Q: How does a small helical binder grip a surface where greasy side chains lie among positive charges and exposed backbone? That is the problem posed by this site on a pyridoxamine 5'-phosphate oxidase N-terminal domain-containing protein from Bacillota.

The target sequence is: MTKEDVLELLPNGTMGYFSTVNADGFPETRFWQFQFEEDGKFYFATNNTKDVFKEVVKNPKVGFTTAEATGKHIIRIVGKATIITKPSEKEEAYSKMDKVVLSLYKTWSNPLLEIFYISDCEIKFTKGFALPEVIKD

The starting 66-residue minibinder is: MSAEELEEFINNFIDDVFDKYAKTEEDENLKKFAKSELKEQEGKSLEEVMAFFRYLVQLIHQFLLN

Here is the predicted structure of the unmutated complex.
């Protein structure tokens, strides 16, 4: 499997599970919408009042996992989160977000909106009953 | 249960959840989005409306309750 093959199985707006490390060092996991991928970066949006945002700021080591509903494949991504602080970069990323995010925040400059991406990623792909494959570029 | 009966249930579910938990203008925007998306289900099969409901629950968990 190439990276491009895996990305075709991860359409924009895909729901999965996002994992963080909390202040006590325990894993936290919740339902989370993947927004889009660009140049090896996987983009997400959050509200800065949420625990997940505070956890990402404190510990940028995160994971995202999604599985096709019939069990055909599982995609696992681990990497390092970076919060977008540059206004022009935030505006551009916002313009590519899913319709629910656009409807929720209305503008890229909404003070509650935080956008971050995962980079330095290790991607593992499992198809059917096969052993996980580490996806190389 | 018909697709139309499920749609009515989902409409009431959206009202109940947002009445209980919505606090901000962004939460009200999410409610409006959910209602608009529910309207787009009109005429769809029961199976399609069920899939929409699962999607809606996931959105509510991430954007309202998390």
């Amino acid at each position: 499997m190439t990276k491009e093959d895996v990305l075709e199985l991860l359409p924009n707006g895909t729901m999965g599970y996002f994992s963080t490390v909390n202040a006590d060092g325990f894993p936290e996991t919740r339902f989370w919408q993947f927004q889009f991928e660009e140049d090896g970066k996987f983009y997400f949006a959050t509200n800065n009042t949420k625990d997940v945002f505070k956890e990402v700021v404190k510990n940028p080591k995160v994971g995202f996992t999604t599985a096709e509903a019939t069990g055909k494949h599982i995609i696992r991504i681990v990497g390092k989160a970076t919060i977008i602080t540059k206004p022009s970069e935030k505006e551009e990323a916002y313009s590519k977000m899913d319709k629910v995010v656009l409807s929720l925040y209305k503008t890229w400059s909404n003070p509650l909106l935080e956008i971050f991406y995962i980079s330095d990623c290790e991607i593992k792909f499992t198809k059917g009953f096969a052993l996980p494959e580490v996806i190389k570029d | 249960m018909s697709a139309e009966e499920l749609e009515e249930f989902i409409n009431n579910f959206i009202d109940d959840v947002f009445d209980k938990y919505a606090k901000t203008e962004e939460d009200e925007n999410l409610k409006k989005f959910a209602k608009s998306e529910l309207k787009e289900q009109e005429g769809k099969s029961l199976e399609e409306v069920m899939a929409f409901f699962r999607y809606l629950v996931q959105l509510i968990h991430q954007f309202l309750l998390n």

A: The binder's second helix lies along the target stretch from Lys99 to Leu112. Its third helix touches that stretch too, along with the target strands carrying Met15 and Phe31, and its tail reaches target Lys50. All structures and binding effects here are computed, so treat them as plausible estimates rather than measurements.

Q: The first mutant combines L30F and Q58M. Binder Leu30 touches target Leu104, and binder Gln58 rests on target Met15 and Phe31. What happens?

A: Predicted affinity rises, and both changes are kept. Binder Phe30 reaches target Val100 as well as Leu104, which binder Glu26 no longer touches. Met58 keeps the glutamine's partners. Better nonpolar packing is a likely reason, though neither change can be credited alone.

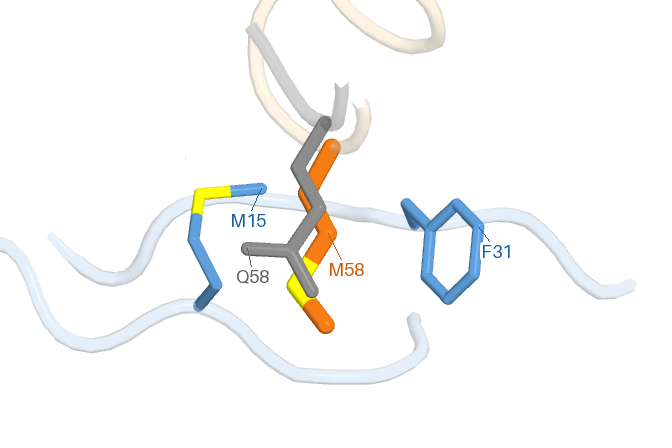
Q58M is shown beside target Met15 and Phe31, with the old side chain gray, the new one orange and target residues blue. In every panel, a dashed line is a polar contact in that particular model; the description keeps to bonds found in a majority of the models.

Q: Binder Tyr55, in the third helix, leans on target Met15. What does Y55R do?

A: The modelled interaction gets stronger, making this the best design so far. Arg55 hydrogen-bonds to the backbone of target Gly13, while binder Leu59 loses contact with target Val100. A long hydrogen-bond donor probably suits this exposed backbone.

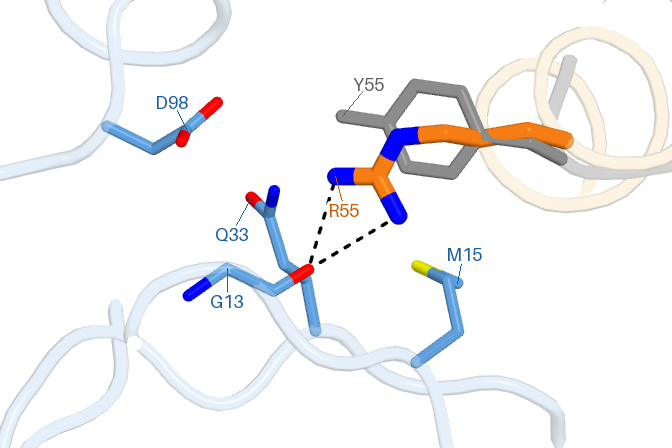
Y55R is shown with target Gly13, Met15, Gln33 and Asp98.

Q: What about E37Q with F63K? Binder Glu37 forms a salt bridge with target Lys99, and binder Phe63 sits against target Val100, Val101 and Leu104.

A: Predicted binding is reduced, so both are dropped. Gln37 makes a hydrogen bond in place of the salt bridge, and Lys63 bonds to target Gln33 but loses Val101. Despite new contacts nearby, weakening a charge pair and putting a charge on a greasy patch could each be costly.

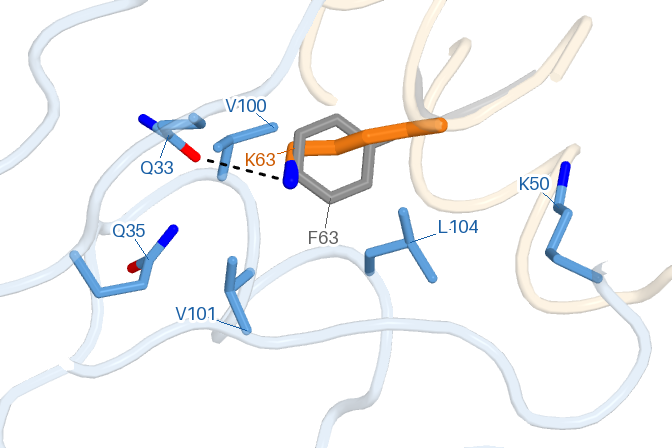
F63K is shown with target Gln33, Val100, Val101 and Leu104.

Q: Binder Met58 lies on target Met15 and Phe31. How does M58F fare?

A: It scores below the best design so far. Phe58 touches the same partners and binder Leu59 regains target Val100, so the contacts don't explain the drop. Perhaps a flexible chain fits here better than a rigid ring.

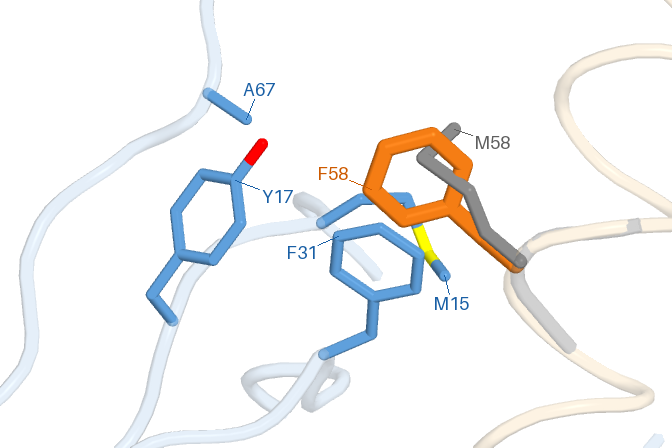
M58F is shown with target Met15, Tyr17, Phe31 and Ala67.

Q: In the second helix, binder Asn29 hydrogen-bonds to the backbone of target Leu104 and touches Lys106. And N29S?

A: Predicted affinity falls. Serine only grazes target Ser103, Leu104 and Lys106, and is apparently too short to keep the backbone bond.

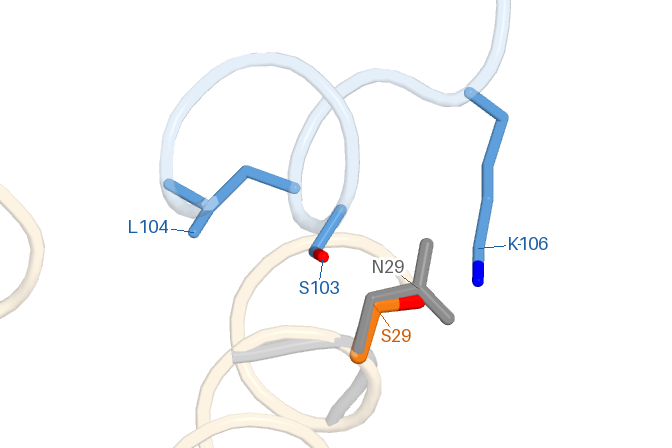
N29S is shown with target Ser103, Leu104 and Lys106.

Q: Binder Met50, in the third helix, has no lasting contact with the target. What comes of M50E?

A: Predicted binding is essentially unchanged, and methionine stays. Glutamate finds no partner either, which probably explains why its charge matters little.

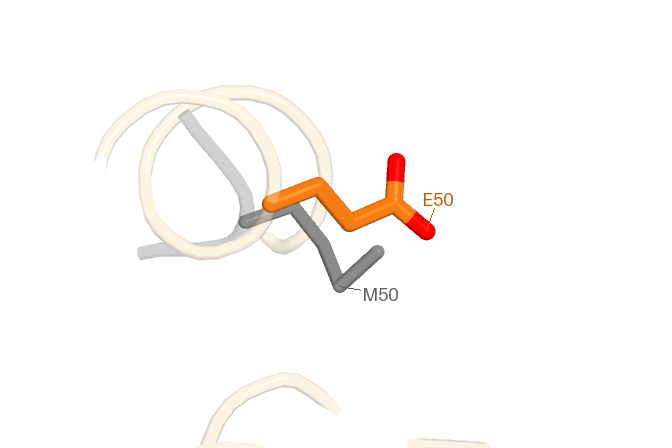
M50E is shown with no target residue close enough to draw.

Q: Another mutant combines E40A, Q41M and N66D. Binder Glu40 and Gln41 make no regular target contact, while the terminal Asn66 touches target Arg30 and bonds through its backbone to target Lys50. The result?

A: Predicted binding is improved, and all three changes carry forward. Ala40 and Met41 remain out of contact, and Asp66 keeps the Lys50 bond but no longer rests on Arg30. Negative charge near those basic target residues may help, as may the helix-forming tendency of alanine, but the contacts don't settle it.

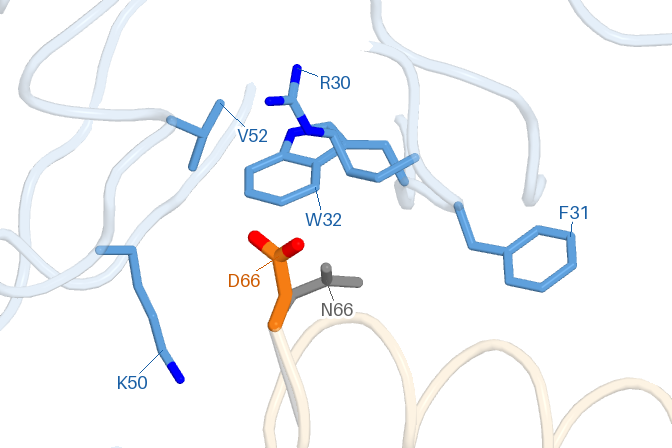
N66D is shown with target Arg30, Phe31, Trp32, Lys50 and Val52.

Q: Binder Arg55 now touches target Met15 besides bonding to Gly13, and binder Met58 covers target Met15 and Phe31. What do R55Y and M58Y do together?

A: The modelled interaction gets weaker. Tyr55 keeps Met15 but bonds to target Gln33 instead of Gly13, Tyr58 keeps the methionine's partners, and binder Leu59 shifts from target Met15 to Val100. The lost backbone bond or the ring at 58 could be responsible.

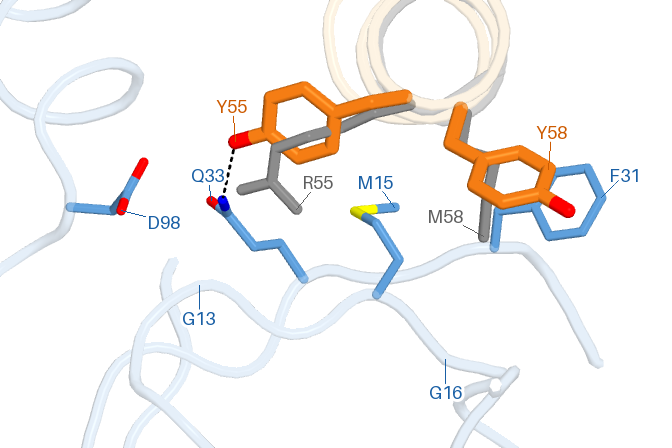
R55Y and M58Y are shown with target Gly13, Met15, Phe31 and Gln33.

Q: And F9K, in the binder's first helix, where Phe9 has no consistent target partner?

A: Predicted affinity holds about level, and the change isn't kept. Lys9 also stays off the interface, presumably leaving it undisturbed.

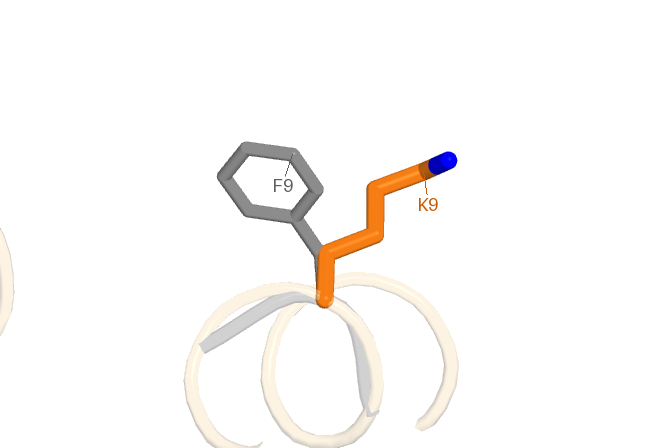
F9K is shown with no target residue in drawing range.

Q: Neither binder Lys23, in a loop, nor binder Lys31, in the second helix, engages the target. What about K23R with K31Y?

A: The mutant roughly ties with the best design so far, so both lysines stay. Neither new side chain engages the target, and an added contact between binder Glu26 and target Tyr105 brings no evident benefit.

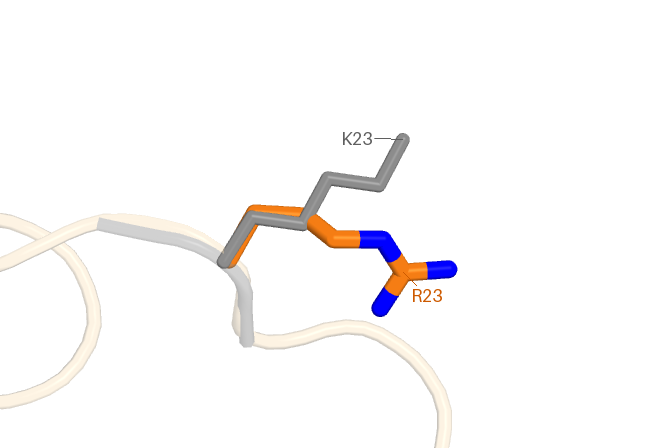
K23R is shown with no target residue near enough to include.

Q: D19A removes a charge from the first helix, where binder Asp19 makes no stable target contact. Does it matter?

A: The modelled interaction stays much the same, and aspartate is retained. Ala19 likewise lacks a partner, and extra packing between binder Glu37 and target Lys99 seems to count for little.

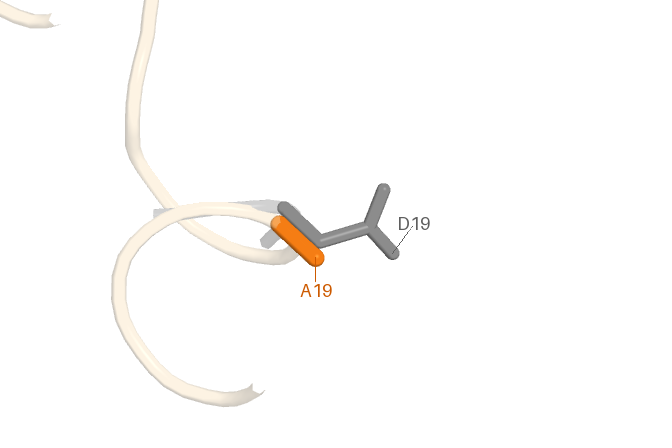
D19A is shown without target residues, none being close enough.

Q: R55Y, M58Q and D66N restore three starting residues. The binder's Arg55 currently meets target Gly13 and Met15, its Met58 meets target Met15 and Phe31, and its Asp66 bonds to target Lys50. What follows?

A: Predicted affinity falls. Tyr55 only brushes target Gln33 and Asp98, Gln58 keeps the same neighbours, and Asn66 regains target Arg30. Binder Glu26 and Leu59 also gain contacts. Losing the Gly13 bond, the nonpolar chain or the negative charge could each contribute.

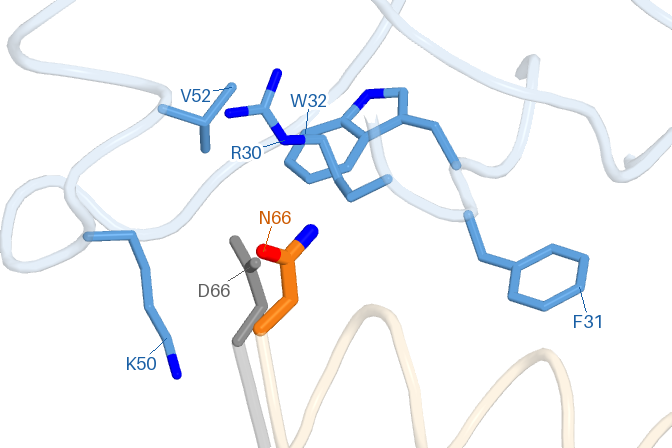
D66N is shown with target Arg30, Phe31, Trp32, Lys50 and Val52.

Q: How about L59W, F63L and D66W? The binder's Leu59 touches target Met15, its Phe63 covers target Val100, Val101 and Leu104, and its Asp66 bonds to target Lys50.

A: This scores far below the best design so far. Trp59 meets Val100 instead of Met15, Leu63 misses Val101, and Trp66 loses the Lys50 bond. Binder His61 also comes off target Phe31. The third helix probably seats poorly, though no single change can be blamed.

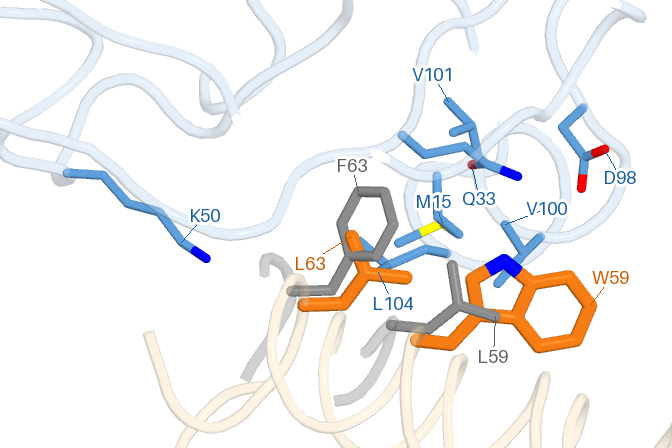
F63L and L59W are shown with target Met15, Val100, Val101 and Leu104.

Q: What if R55P alone replaces the binder arginine that meets target Gly13 and Met15?

A: Predicted binding is reduced. Proline makes no Gly13 bond and scarcely reaches Met15. Lacking a backbone amide hydrogen, it may also strain the helix.

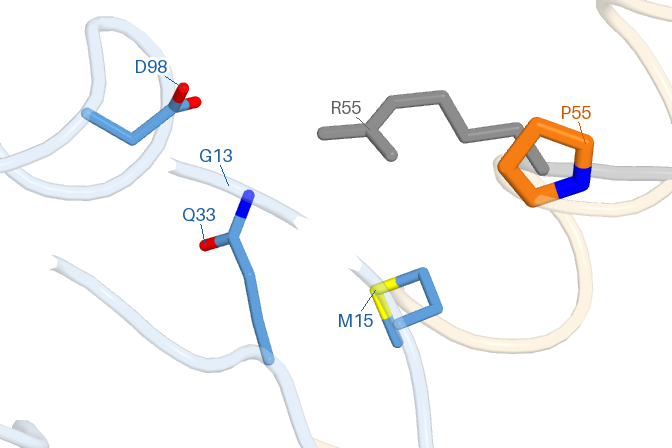
R55P is shown with target Gly13, Met15, Gln33 and Asp98.

Q: Binder Phe33, in the second helix, lies across target Lys99, Val100 and Ser103. What does F33V do?

A: The modelled interaction gets much weaker. Valine retains only Ser103, suggesting that the ring's size and reach are needed to cover this part of the target helix.

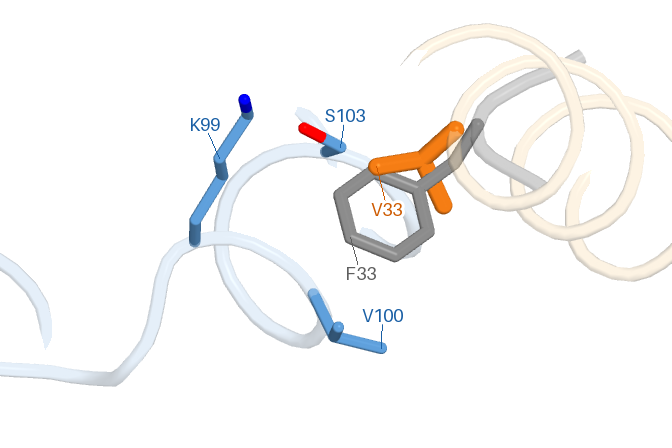
F33V is shown with target Lys99, Val100 and Ser103.

Q: And M58L, H61W and D66Q? Binder Met58 and His61 both touch target Phe31, Met58 also touches target Met15, and binder Asp66 bonds to target Lys50.

A: Predicted affinity falls. Those contacts all persist, and Gln66 adds packing against target Arg30 and a bond to the Phe31 backbone. The contacts don't account for the decline; poorer fit or the lost charge might.

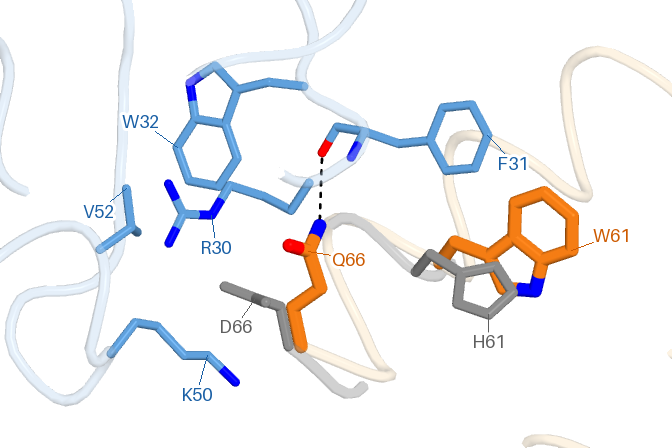
D66Q and H61W are shown with target Arg30, Phe31, Trp32, Lys50 and Val52.

Q: Which design is best overall?

A: The one carrying L30F, E40A, Q41M, Y55R, Q58M and N66D. It scores far above the start, and its interface is predicted with confidence.

Its sequence is: MSAEELEEFINNFIDDVFDKYAKTEEDENFKKFAKSELKAMEGKSLEEVMAFFRRLVMLIHQFLLD

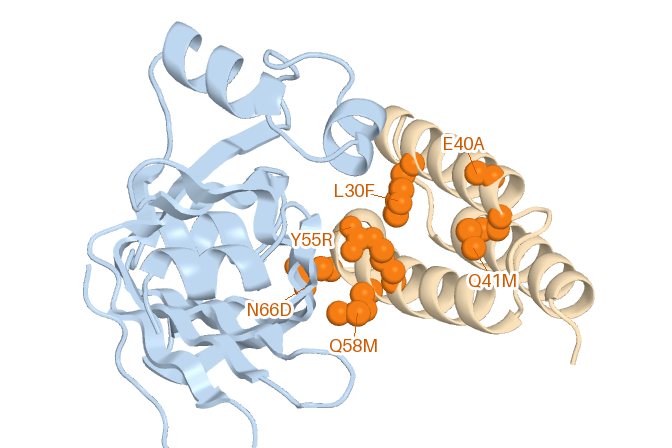
The whole final complex is shown with the target pale blue, the binder pale orange and side chains that differ from the start as orange spheres.

Q: So what does this target want from a binder?

A: The predictions favor phenylalanines at binder positions 30, 33 and 63, around target Val100 and Leu104, with the clearest evidence for 33. Beside them, binder Asn29 bonds to target backbone and binder Glu37 pairs with target Lys99.

On the third helix, they favor arginine at 55 to reach the target Gly13 backbone, and flexible methionine at 58 over target Met15 and Phe31. Binder Leu59, His61 and Gln62 complete that face. An acidic end near target Lys50 may help, although that change is never isolated.

They argue against shortening binder residues 29 or 33, placing an aromatic ring at 58, or giving up arginine at 55. Replacing Phe63 also looks risky, judging from combined changes. Changes made only away from the interface leave predicted binding about the same.